Student: An exposed phenylalanine, with acidic residues close by, marks this site on glycine cleavage system protein H from Limosilactobacillus. The binder is a nanobody, numbered sequentially along its chain.

The target sequence is MRILAHPWWLKSCGQDTYELGLTTKACELLGQLSFVDLPNPGAELKVGMPFVSLEGARMVISLDSPVNGQVMSVNPALSGFVSPTINNHGYLLKVESKSCELH

The starting binder is EVQLVESGGGLVQAGGSLRLSCAASGSTSNINRMGWYRQAPGKQRVVVASIRDNGRTYYSNSVKGRFTISRDNAKNTVYLQMNSLKPEDTAVYYCWLIKPNFALYWGQGTQVTVSS

Structure prediction before any mutation:
Amino acid sequence: MRILAHPWWLKSCGQDTYELGLTTKACELLGQLSFVDLPNPGAELKVGMPFVSLEGARMVISLDSPVNGQVMSVNPALSGFVSPTINNHGYLLKVESKSCELH
Amino acid sequence: EVQLVESGGGLVQAGGSLRLSCAASGSTSNINRMGWYRQAPGKQRVVVASIRDNGRTYYSNSVKGRFTISRDNAKNTVYLQMNSLKPEDTAVYYCWLIKPNFALYWGQGTQVTVSS
């Protein structure tokens, strides 16, 4: 089983709001996604705590949160069973974080 | 802690059938998803099938219509019924499970060899 290093990109949307998505490297290692289990809106996030699981053609994995904060919304196209035509490179969820610490 | 033990692998001629089992032991109350990946010699591990606690299933295109995944929640066991086996199904088959807290566990794998 391979450990994903640096699986997240993060994009600011202003007002301490960020989109989280999978890096190109992570998408390559997972392959085409079939199932994505995301936390509910309102869920608390803590750095280092598991908060998602991903089922792909090459890998199933559980990923830790890269931020402290709260889930604001999830991408419905990438939540639950995923259509094989869906682009894995879009965001998975939007979060609020006052301490964006990806490093 | 959860431990997974696969069984049911072996040698079978093309067109034949096998049934794999994977029993979970330890902290096995509430298992969200269970499934199977396989790894052929010299190849990367690839998805075969998965099943949720409510019985909903997923199959890769290469096995759809030939394989059936099922689970017995009372025994914390997942099964893979493999029919119409082909030489390209030859692989080590690994079971896995995820708990609601996102903890992920893998079995040691069981060999399936399909001869022509």
């Amino acid at each position: 089983m391979r450990i994903l290093a640096h699986p997240w990109w993060l994009k600011s949307c202003g007002q301490d709001t960020y989109e989280l998505g999978l890096t190109t490297k992570a998408c390559e290692l997972l392959g085409q996604l079939s199932f994505v289990d995301l936390p509910n809106p309102g869920a608390e996030l803590k750095v280092g705590m598991p908060f998602v699981s991903l089922e792909g053609a090459r890998m199933v994995i559980s990923l830790d949160s890269p931020v402290n904060g709260q889930v604001m919304s999830v991408n419905p196209a990438l939540s639950g069973f995923v259509s094989p035509t869906i682009n894995n490179h879009g965001y998975l969820l939007k979060v609020e974080s006052k301490s964006c610490e990806l490093h | 802690e959860v431990q997974l033990v696969e069984s049911g692998g072996g040698l079978v001629q093309a067109g034949g059938s096998l049934r794999l089992s994977c029993a979970a032991s330890g902290s096995t109350s509430n298992i969200n998803r269970m499934g199977w990946y396989r790894q052929a010699p010299g190849k990367q591990r690839v998805v075969v099938a998965s099943i949720r606690d409510n019985g909903r299933t997923y199959y890769s295109n290469s096995v759809k219509g030939r394989f059936t995944i099922s689970r017995d929640n009372a025994k914390n066991t997942v099964y893979l019924q493999m029919n119409s086996l082909k030489p390209e199904d030859t692989a080590v088959y690994y079971c896995w499970l995820i708990k609601p807290n996102f903890a992920l566990y893998w079995g040691q794998g069981t060999q399936v060899t399909v001869s022509s």

Tutor: That phenylalanine is the target's Phe35, on a strand, and the acids are Asp37 and Glu55. Every structure and binding effect here is predicted; none is measured. Replacements are always in the binder, and the residues they touch are the target's. The best design so far is the parent sequence.

Student: The first trial is Arg33Asn/Phe102Ile. Arg33 in CDR1 lies against Phe35, hydrogen bonds to Ser53 and forms salt bridges with Asp37 and Glu55. Phe102 in CDR3 covers Asp37 and Pro50 through Ser53, its backbone bonding to Ser62. True or false: this costs predicted binding.

Tutor: True, and the loss is large. No reliable pose emerges. Asparagine lacks the charge and isoleucine the broad ring, so either could be responsible.

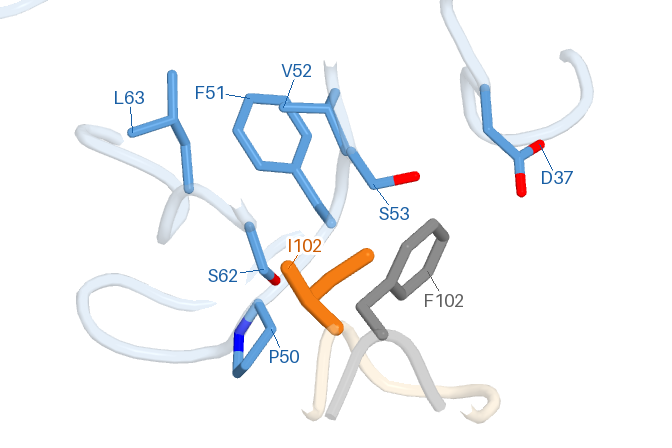
Phe102Ile overlaid on the parent pose near the target's Asp37 and Pro50 through Ser53, with the old side chain gray, the new one orange and target residues blue. Here and below, any dashes link polar atoms that lie close in one sampled model; the text goes by what most predictions agree on, which may be fewer bonds.

Student: Thr57 in CDR2 grazes Phe81, and Leu104 in CDR3 rests on Val60 and Ile61. Would Thr57Tyr/Leu104Trp be predicted to bind weaker than the parent sequence, or stronger?

Tutor: Much weaker, most likely. The binder cannot be placed with confidence. Both replacements add bulk, perhaps more than the interface has room for.

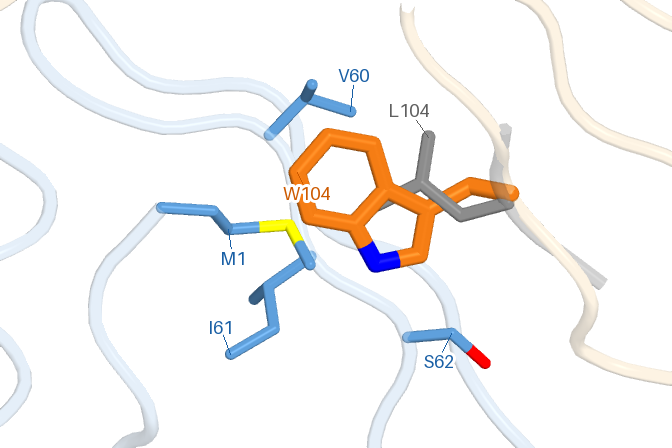
Leu104Trp overlaid on the parent pose beside the target's Val60, Ile61 and Ser62.

Student: Arg33His/Leu104Lys changes the arginine that pairs with the acids and the leucine on Val60 and Ile61. Is its predicted effect enhancing, neutral or detrimental?

Tutor: Strongly detrimental, with no dependable pose. Histidine is shorter and mostly uncharged, while lysine brings charge to a nonpolar patch. Both are plausible causes.

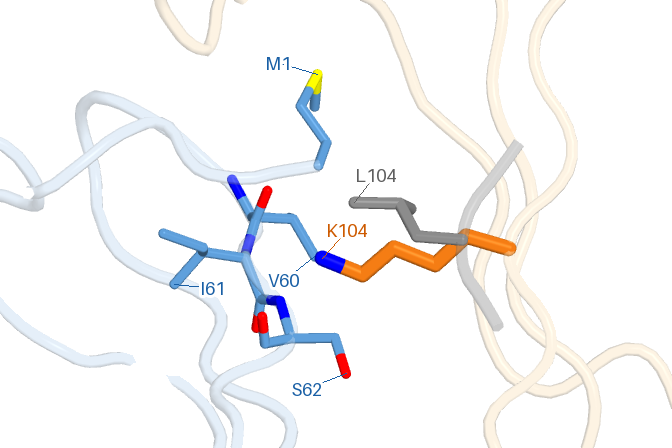
Leu104Lys beside the target's Val60, Ile61 and Ser62.

Student: Asn32 in CDR1 hydrogen bonds to Asp37, and Arg52 in CDR2 lies against Phe35 and Phe81. True or false: Asn32Gln/Arg52Leu would outperform the parent sequence.

Tutor: True, it is predicted to bind better, and both replacements carry forward. Gln32 keeps the hydrogen bond, and Leu52 meets the same phenylalanines. Leucine may suit those rings by offering nonpolar surface without a charge to bury, though the credit cannot be divided.

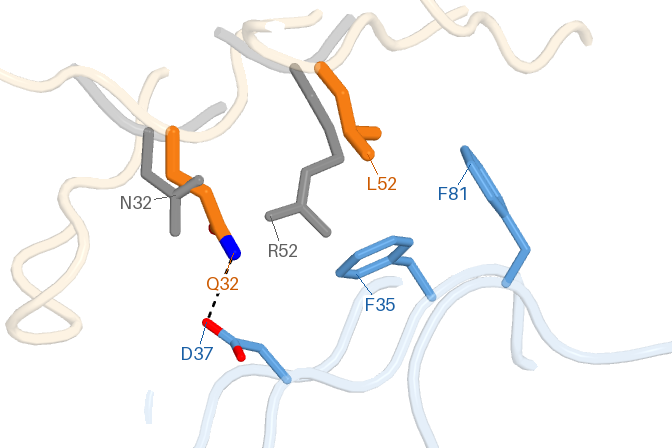
Asn32Gln/Arg52Leu with the target's Phe35, Asp37 and Phe81.

Student: Ile98 in CDR3 now only brushes Ser53, while Phe102 covers Asp37 and Pro50 through Ser53. Does Ile98Tyr/Phe102Ile impair modelled binding?

Tutor: Yes, severely. Tyr98 settles against Ser53, but Ile102 keeps just a faint touch on Pro50. The lost packing at 102 is the likelier cause.

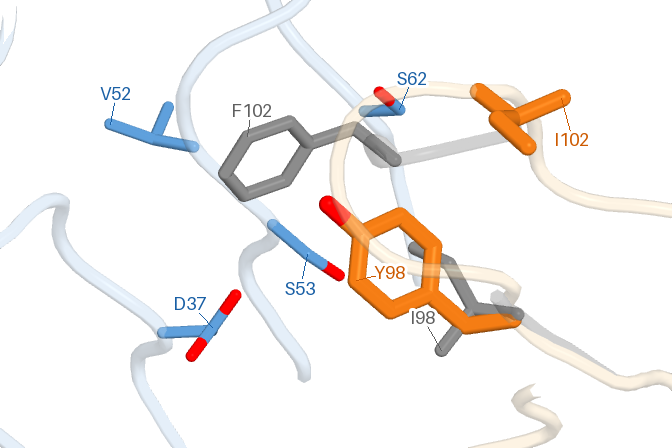
Ile98Tyr/Phe102Ile near the target's Asp37, Val52, Ser53 and Ser62, with the old binder overlaid on the new pose.

Student: Leu104Phe alone changes the residue on Val60 and Ile61. True or false: the binder would lose some predicted binding.

Tutor: True, a great deal, and its placement becomes uncertain. Phenylalanine is nonpolar too, so this spot probably depends on shape as well as hydrophobicity.

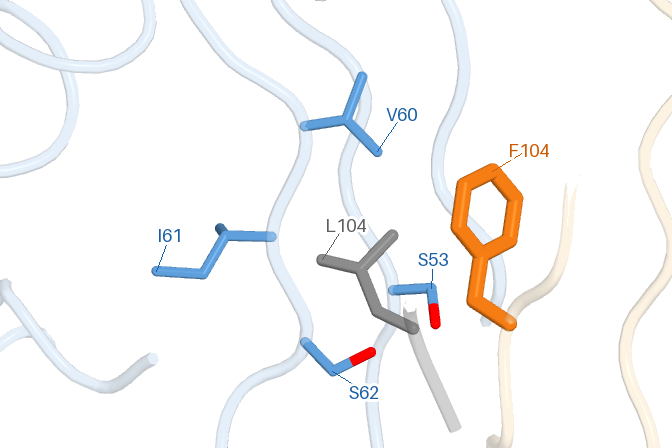
Leu104Phe with the target's Ser53, Val60, Ile61 and Ser62.

Student: Gln32 bonds to Asp37, and Phe102 spreads over the stretch around Val52. Should Gln32Gly/Phe102Ala bind weaker or stronger in the model?

Tutor: Far weaker, without a convincing pose. Glycine has no side chain to make the bond, and alanine can fill little of the ring's space, so both may contribute.

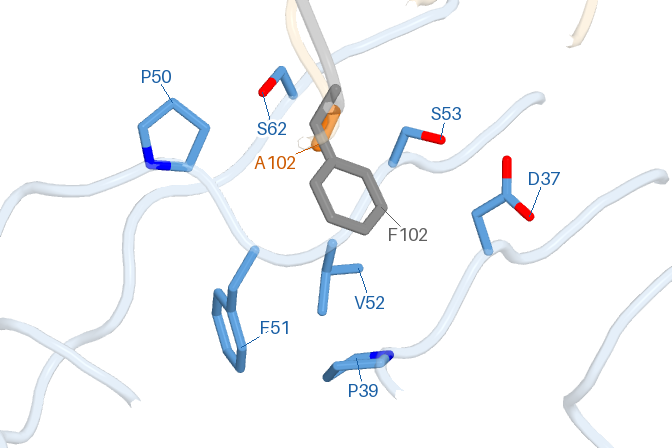
Phe102Ala near the target's Asp37, Pro39 and Pro50 through Ser53.

Student: In the parent sequence, Arg33 touches Phe35, bonds to Ser53 and pairs with Glu55; Leu52 sits on Phe35 and Phe81. How would you classify the predicted effect of Arg33Leu/Leu52Glu?

Tutor: Highly detrimental, and no trustworthy arrangement appears. The pair removes a positive charge and adds a negative one facing an acidic site, which is probably a poor match.

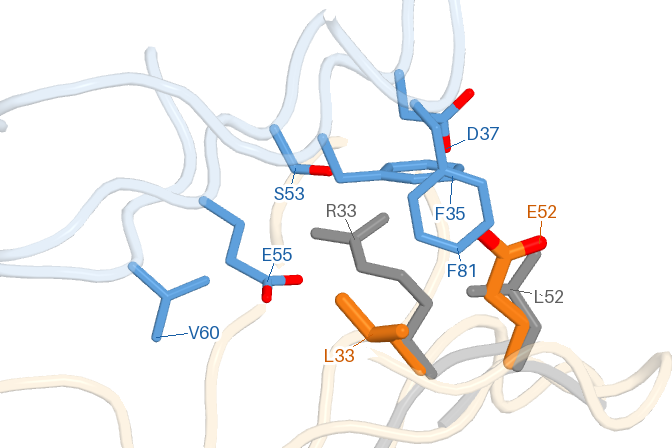
Arg33Leu/Leu52Glu overlaid on the parent pose near the target's Phe35, Asp37, Glu55 and Phe81.

Student: Arg56 in CDR2 leans on Phe81, and Phe102 on the patch around Val52. True or false: Arg56Tyr/Phe102Leu would beat the parent sequence.

Tutor: False, it is expected to fall far short. The pose is unresolved. Leucine may be a poor substitute for a flat ring, but Tyr56 could also be at fault.

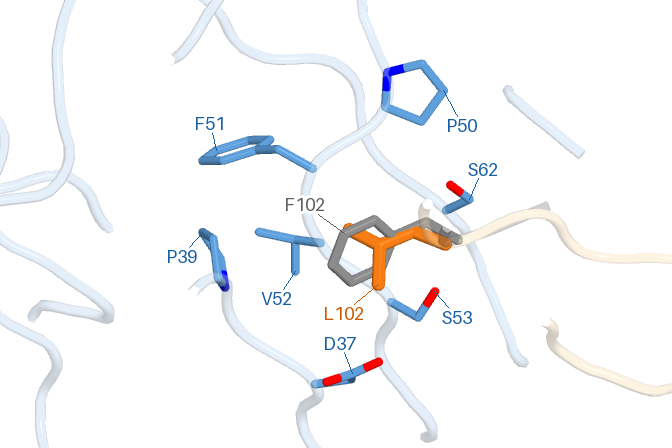
Phe102Leu near the target's Asp37 and Pro50 through Ser53.

Student: Ile98Pro/Phe102Met changes the light contact with Ser53 and the broad one around Val52. Is predicted binding impaired?

Tutor: Yes, greatly, and the model finds no secure pose. Proline may distort the start of CDR3, and flexible methionine may pack less firmly than the ring.

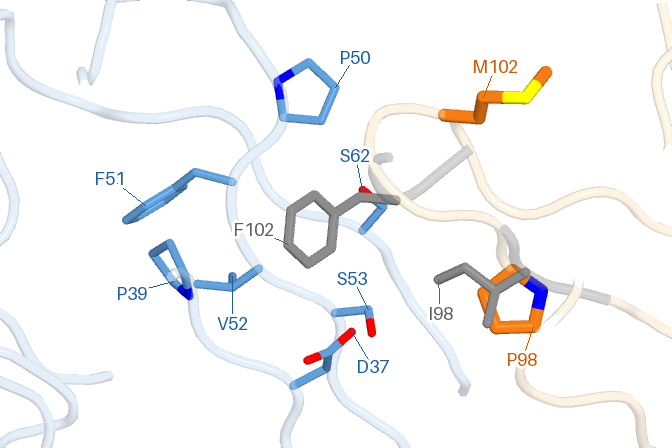
Ile98Pro/Phe102Met overlaid on the parent pose near the target's Asp37, Val52, Ser53 and Ser62.

Student: Ile98 skims Ser53, and Pro100 in CDR3 has no lasting target contact. True or false: Ile98Phe/Pro100Arg would cost binding.

Tutor: False; it gains predicted binding and becomes the parent sequence. Phe98 reaches Ser53, Val60, Ile61 and Ser62, while Arg100 makes no persistent contact. The ring probably fills space that isoleucine leaves open, although an effect of Arg100 on the loop remains possible.

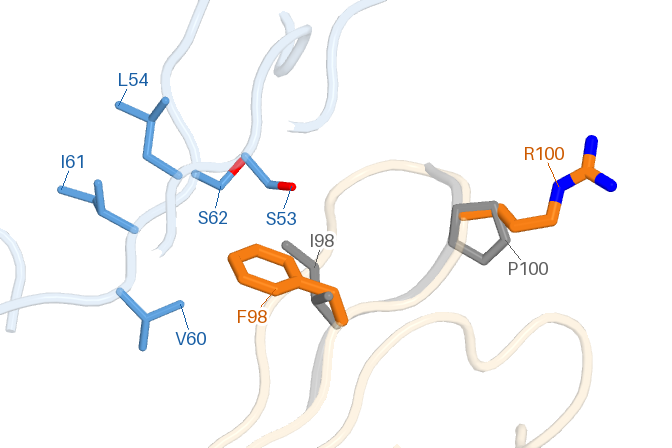
Ile98Phe/Pro100Arg with the target's Ser53, Leu54, Val60, Ile61 and Ser62.

Student: The binder's Ser50 in CDR2 hydrogen bonds to Glu55, and Leu104 packs against Val60 and Ile61. Is Ser50Ala/Leu104Met expected to be weaker or stronger?

Tutor: Much weaker, most likely, with no settled pose. Alanine lacks the bonding hydroxyl, and methionine lacks leucine's branched shape. Either small change might matter.

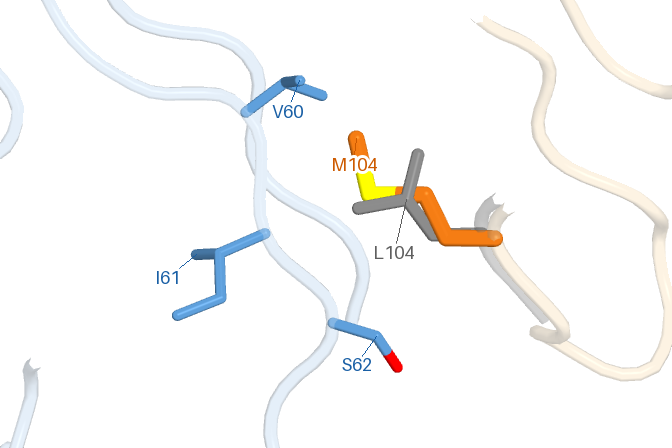
Leu104Met overlaid on the parent pose beside the target's Val60, Ile61 and Ser62.

Student: Phe102Ser alone replaces the ring on Asp37 and Pro50 through Ser53, at the residue whose backbone bonds to Ser62. Enhancing, neutral or detrimental?

Tutor: Sharply detrimental to predicted affinity. Ser102 only grazes Pro50 and Ser62, and the backbone bond disappears. This isolates position 102, and suggests that a large side chain both supplies packing and holds the loop in place.

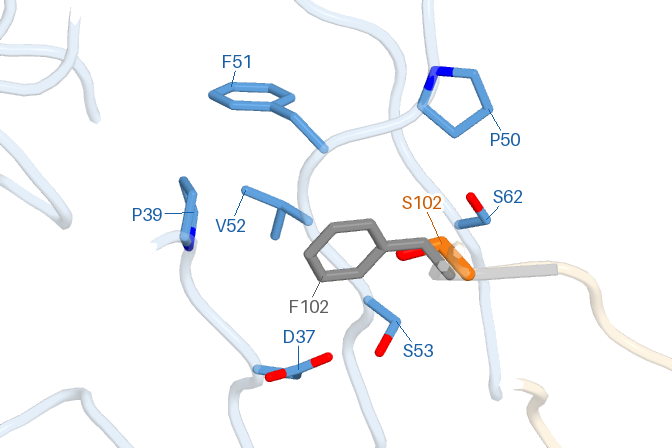
Phe102Ser near the target's Asp37, Pro50 through Ser53, and Ser62.

Student: Tyr58 in CDR2 now touches Ser34 and Phe81, while Ala103 in CDR3 has no regular partner. True or false: Tyr58His/Ala103Arg would outperform the parent sequence.

Tutor: True, according to the prediction, so both are kept. His58 touches only Ser34, and Arg103 lies against the target's Pro50. The binder's Phe102 also gains Leu38, while its Arg33 loses the bond to Ser53. Extra packing along CDR3 may explain the gain, but neither replacement is isolated.

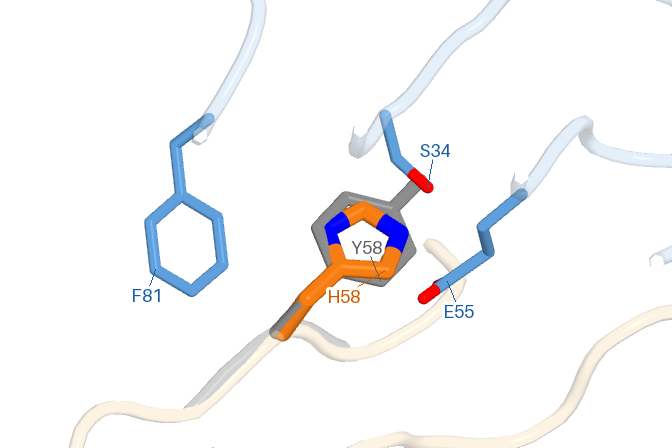
Tyr58His with the target's Ser34, Glu55 and Phe81.

Student: His58 rests on Ser34. Phe102 now covers Asp37 through Pro39 and Pro50 through Val52, with its backbone bond to Ser62. Does His58Tyr/Phe102Arg impair predicted binding?

Tutor: Yes, plainly, though less than the other trials at 102. Tyr58 still meets Ser34. Arg102 forms a salt bridge with Asp37, bonds to the Phe51 backbone, packs along Phe51 through Ser53 and keeps the Ser62 bond. It gives up Leu38, Pro39 and Pro50, so the polar contacts may not repay the lost packing. Tyr58 could share the blame.

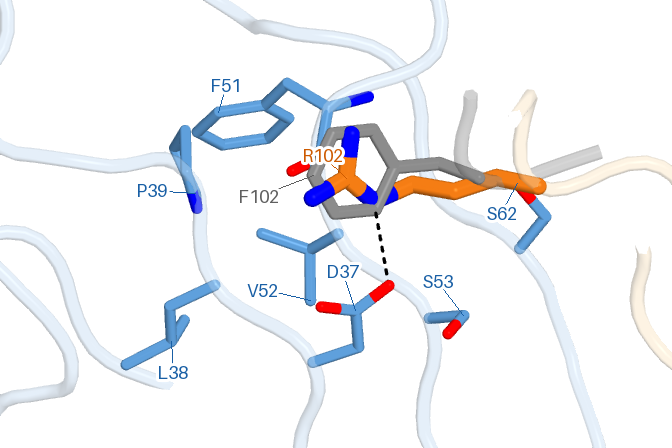
Phe102Arg near the target's Asp37, Leu38, Pro39, Phe51 and Ser62.

Student: Leu52 sits on Phe35 and Phe81, and Leu104 on Val60 and Ile61. True or false: Leu52Arg/Leu104Arg would reduce modelled binding.

Tutor: True, drastically, leaving no credible pose. The starting binder accommodates Arg52, so I suspect mainly the long, charged side chain at 104.

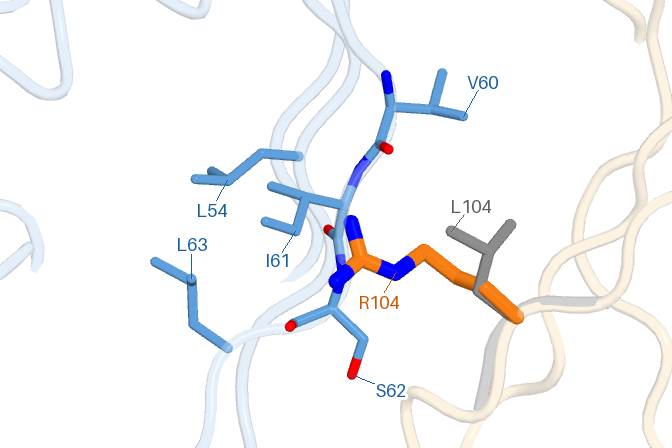
Leu104Arg overlaid on the parent pose near the target's Leu54, Val60, Ile61 and Leu63.

Student: Phe102Ala/Leu104Pro changes the ring spanning Asp37 through Pro39 and Pro50 through Val52, and the leucine on Val60 and Ile61. Weaker or stronger?

Tutor: Far weaker, by prediction. Ala102 scarcely reaches Ser62, and Pro104 retains only Val60. Elsewhere, the binder's Phe98 loses Ser62, its His58 gains Phe81 and its Arg100 pairs with Asp37. Those additions apparently cannot make up for the missing CDR3 packing.

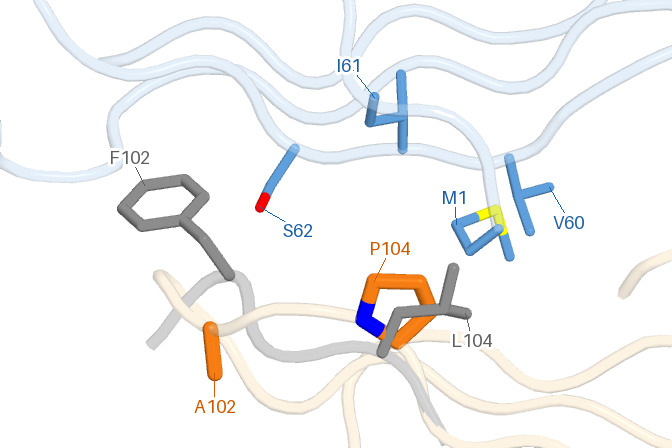
Phe102Ala/Leu104Pro near the target's Val60, Ile61 and Ser62, with the old binder overlaid on the new pose.

Student: Asn101 in CDR3 makes only glancing contact with the target's Pro50. Is the predicted effect of Asn101Pro enhancing, neutral or detrimental?

Tutor: Enhancing, and it joins the parent sequence. Pro101 has no stable contact itself. The binder's Gln32 gains packing against Phe35 and Asp37 and its Arg33 reaches Phe81, while its Phe98 lets go of Ile61 and Ser62. Proline may stiffen the loop in a useful shape, but the contacts alone do not explain the gain.

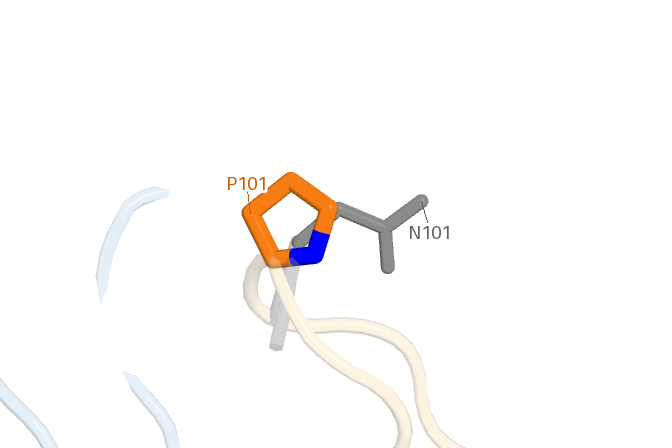
Asn101Pro, with no target residue close enough to be drawn.

Student: Phe98 now lies on Ser53, Leu54 and Val60. True or false: Phe98Leu would outperform the parent sequence.

Tutor: False, it is predicted to underperform. Leu98 keeps only Ser53. The binder's Arg33 regains its bond to Ser53 but loses Phe81, and its Gln32 loses the packing on Phe35 and Asp37. Leucine, like the original isoleucine, seems too small to reach across to Val60.

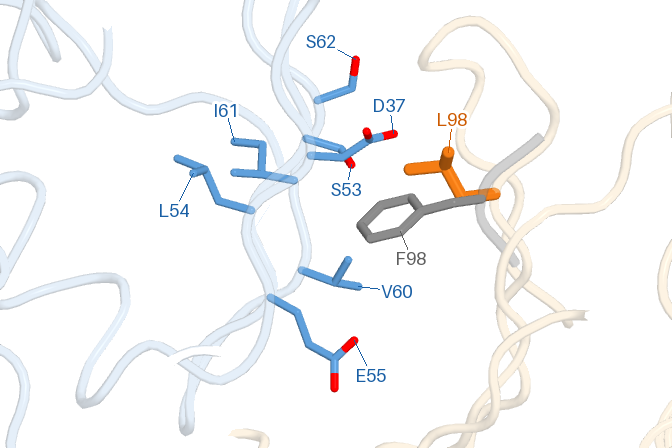
Phe98Leu near the target's Ser53, Leu54 and Val60.

Student: Which design comes out best overall?

Tutor: It carries Asn32Gln/Arg52Leu/Tyr58His/Ile98Phe/Pro100Arg/Asn101Pro/Ala103Arg and is predicted to bind far better than the start, with a confidently modelled interface.

Its sequence is EVQLVESGGGLVQAGGSLRLSCAASGSTSNIQRMGWYRQAPGKQRVVVASILDNGRTHYSNSVKGRFTISRDNAKNTVYLQMNSLKPEDTAVYYCWLFKRPFRLYWGQGTQVTVSS

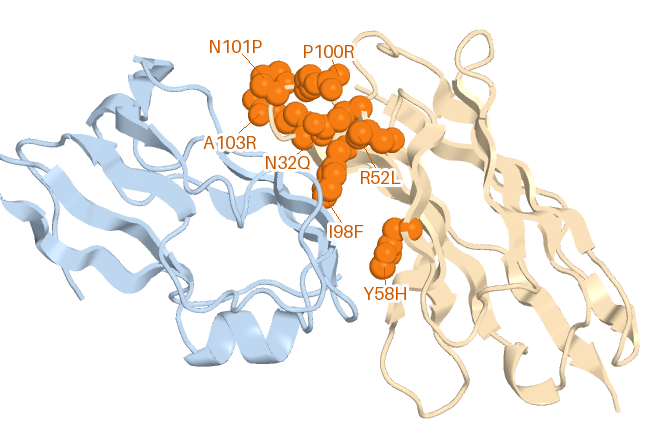
The whole final complex, with the target pale blue, the binder pale orange and side chains that differ from the start as orange spheres.

Student: So what does this target want from a binder?

Tutor: The predictions favor nonpolar packing from CDR3: Phe102 across the target's Asp37 through Pro39 and Pro50 through Val52, Phe98 on Ser53, Leu54 and Val60, and Leu104 on Val60 and Ile61. Single replacements support each of these, and also proline at 101. The binder's Trp96 and Trp106, never varied, cover Val60 too.

Around the target's Phe35 and Phe81, the favored design places Leu52 and Arg33. It meets the acids with hydrogen bond donors and positive charge: the binder's Gln32 at Asp37, and its Arg33 and Ser50 at Glu55. These preferences are less certain, since those positions only change in pairs.

The predictions argue against shrinking the rings at 98 and 102 or putting a ring at 104. More tentatively, they disfavor charge at 104, an acid at 52, and giving up the arginine at 33.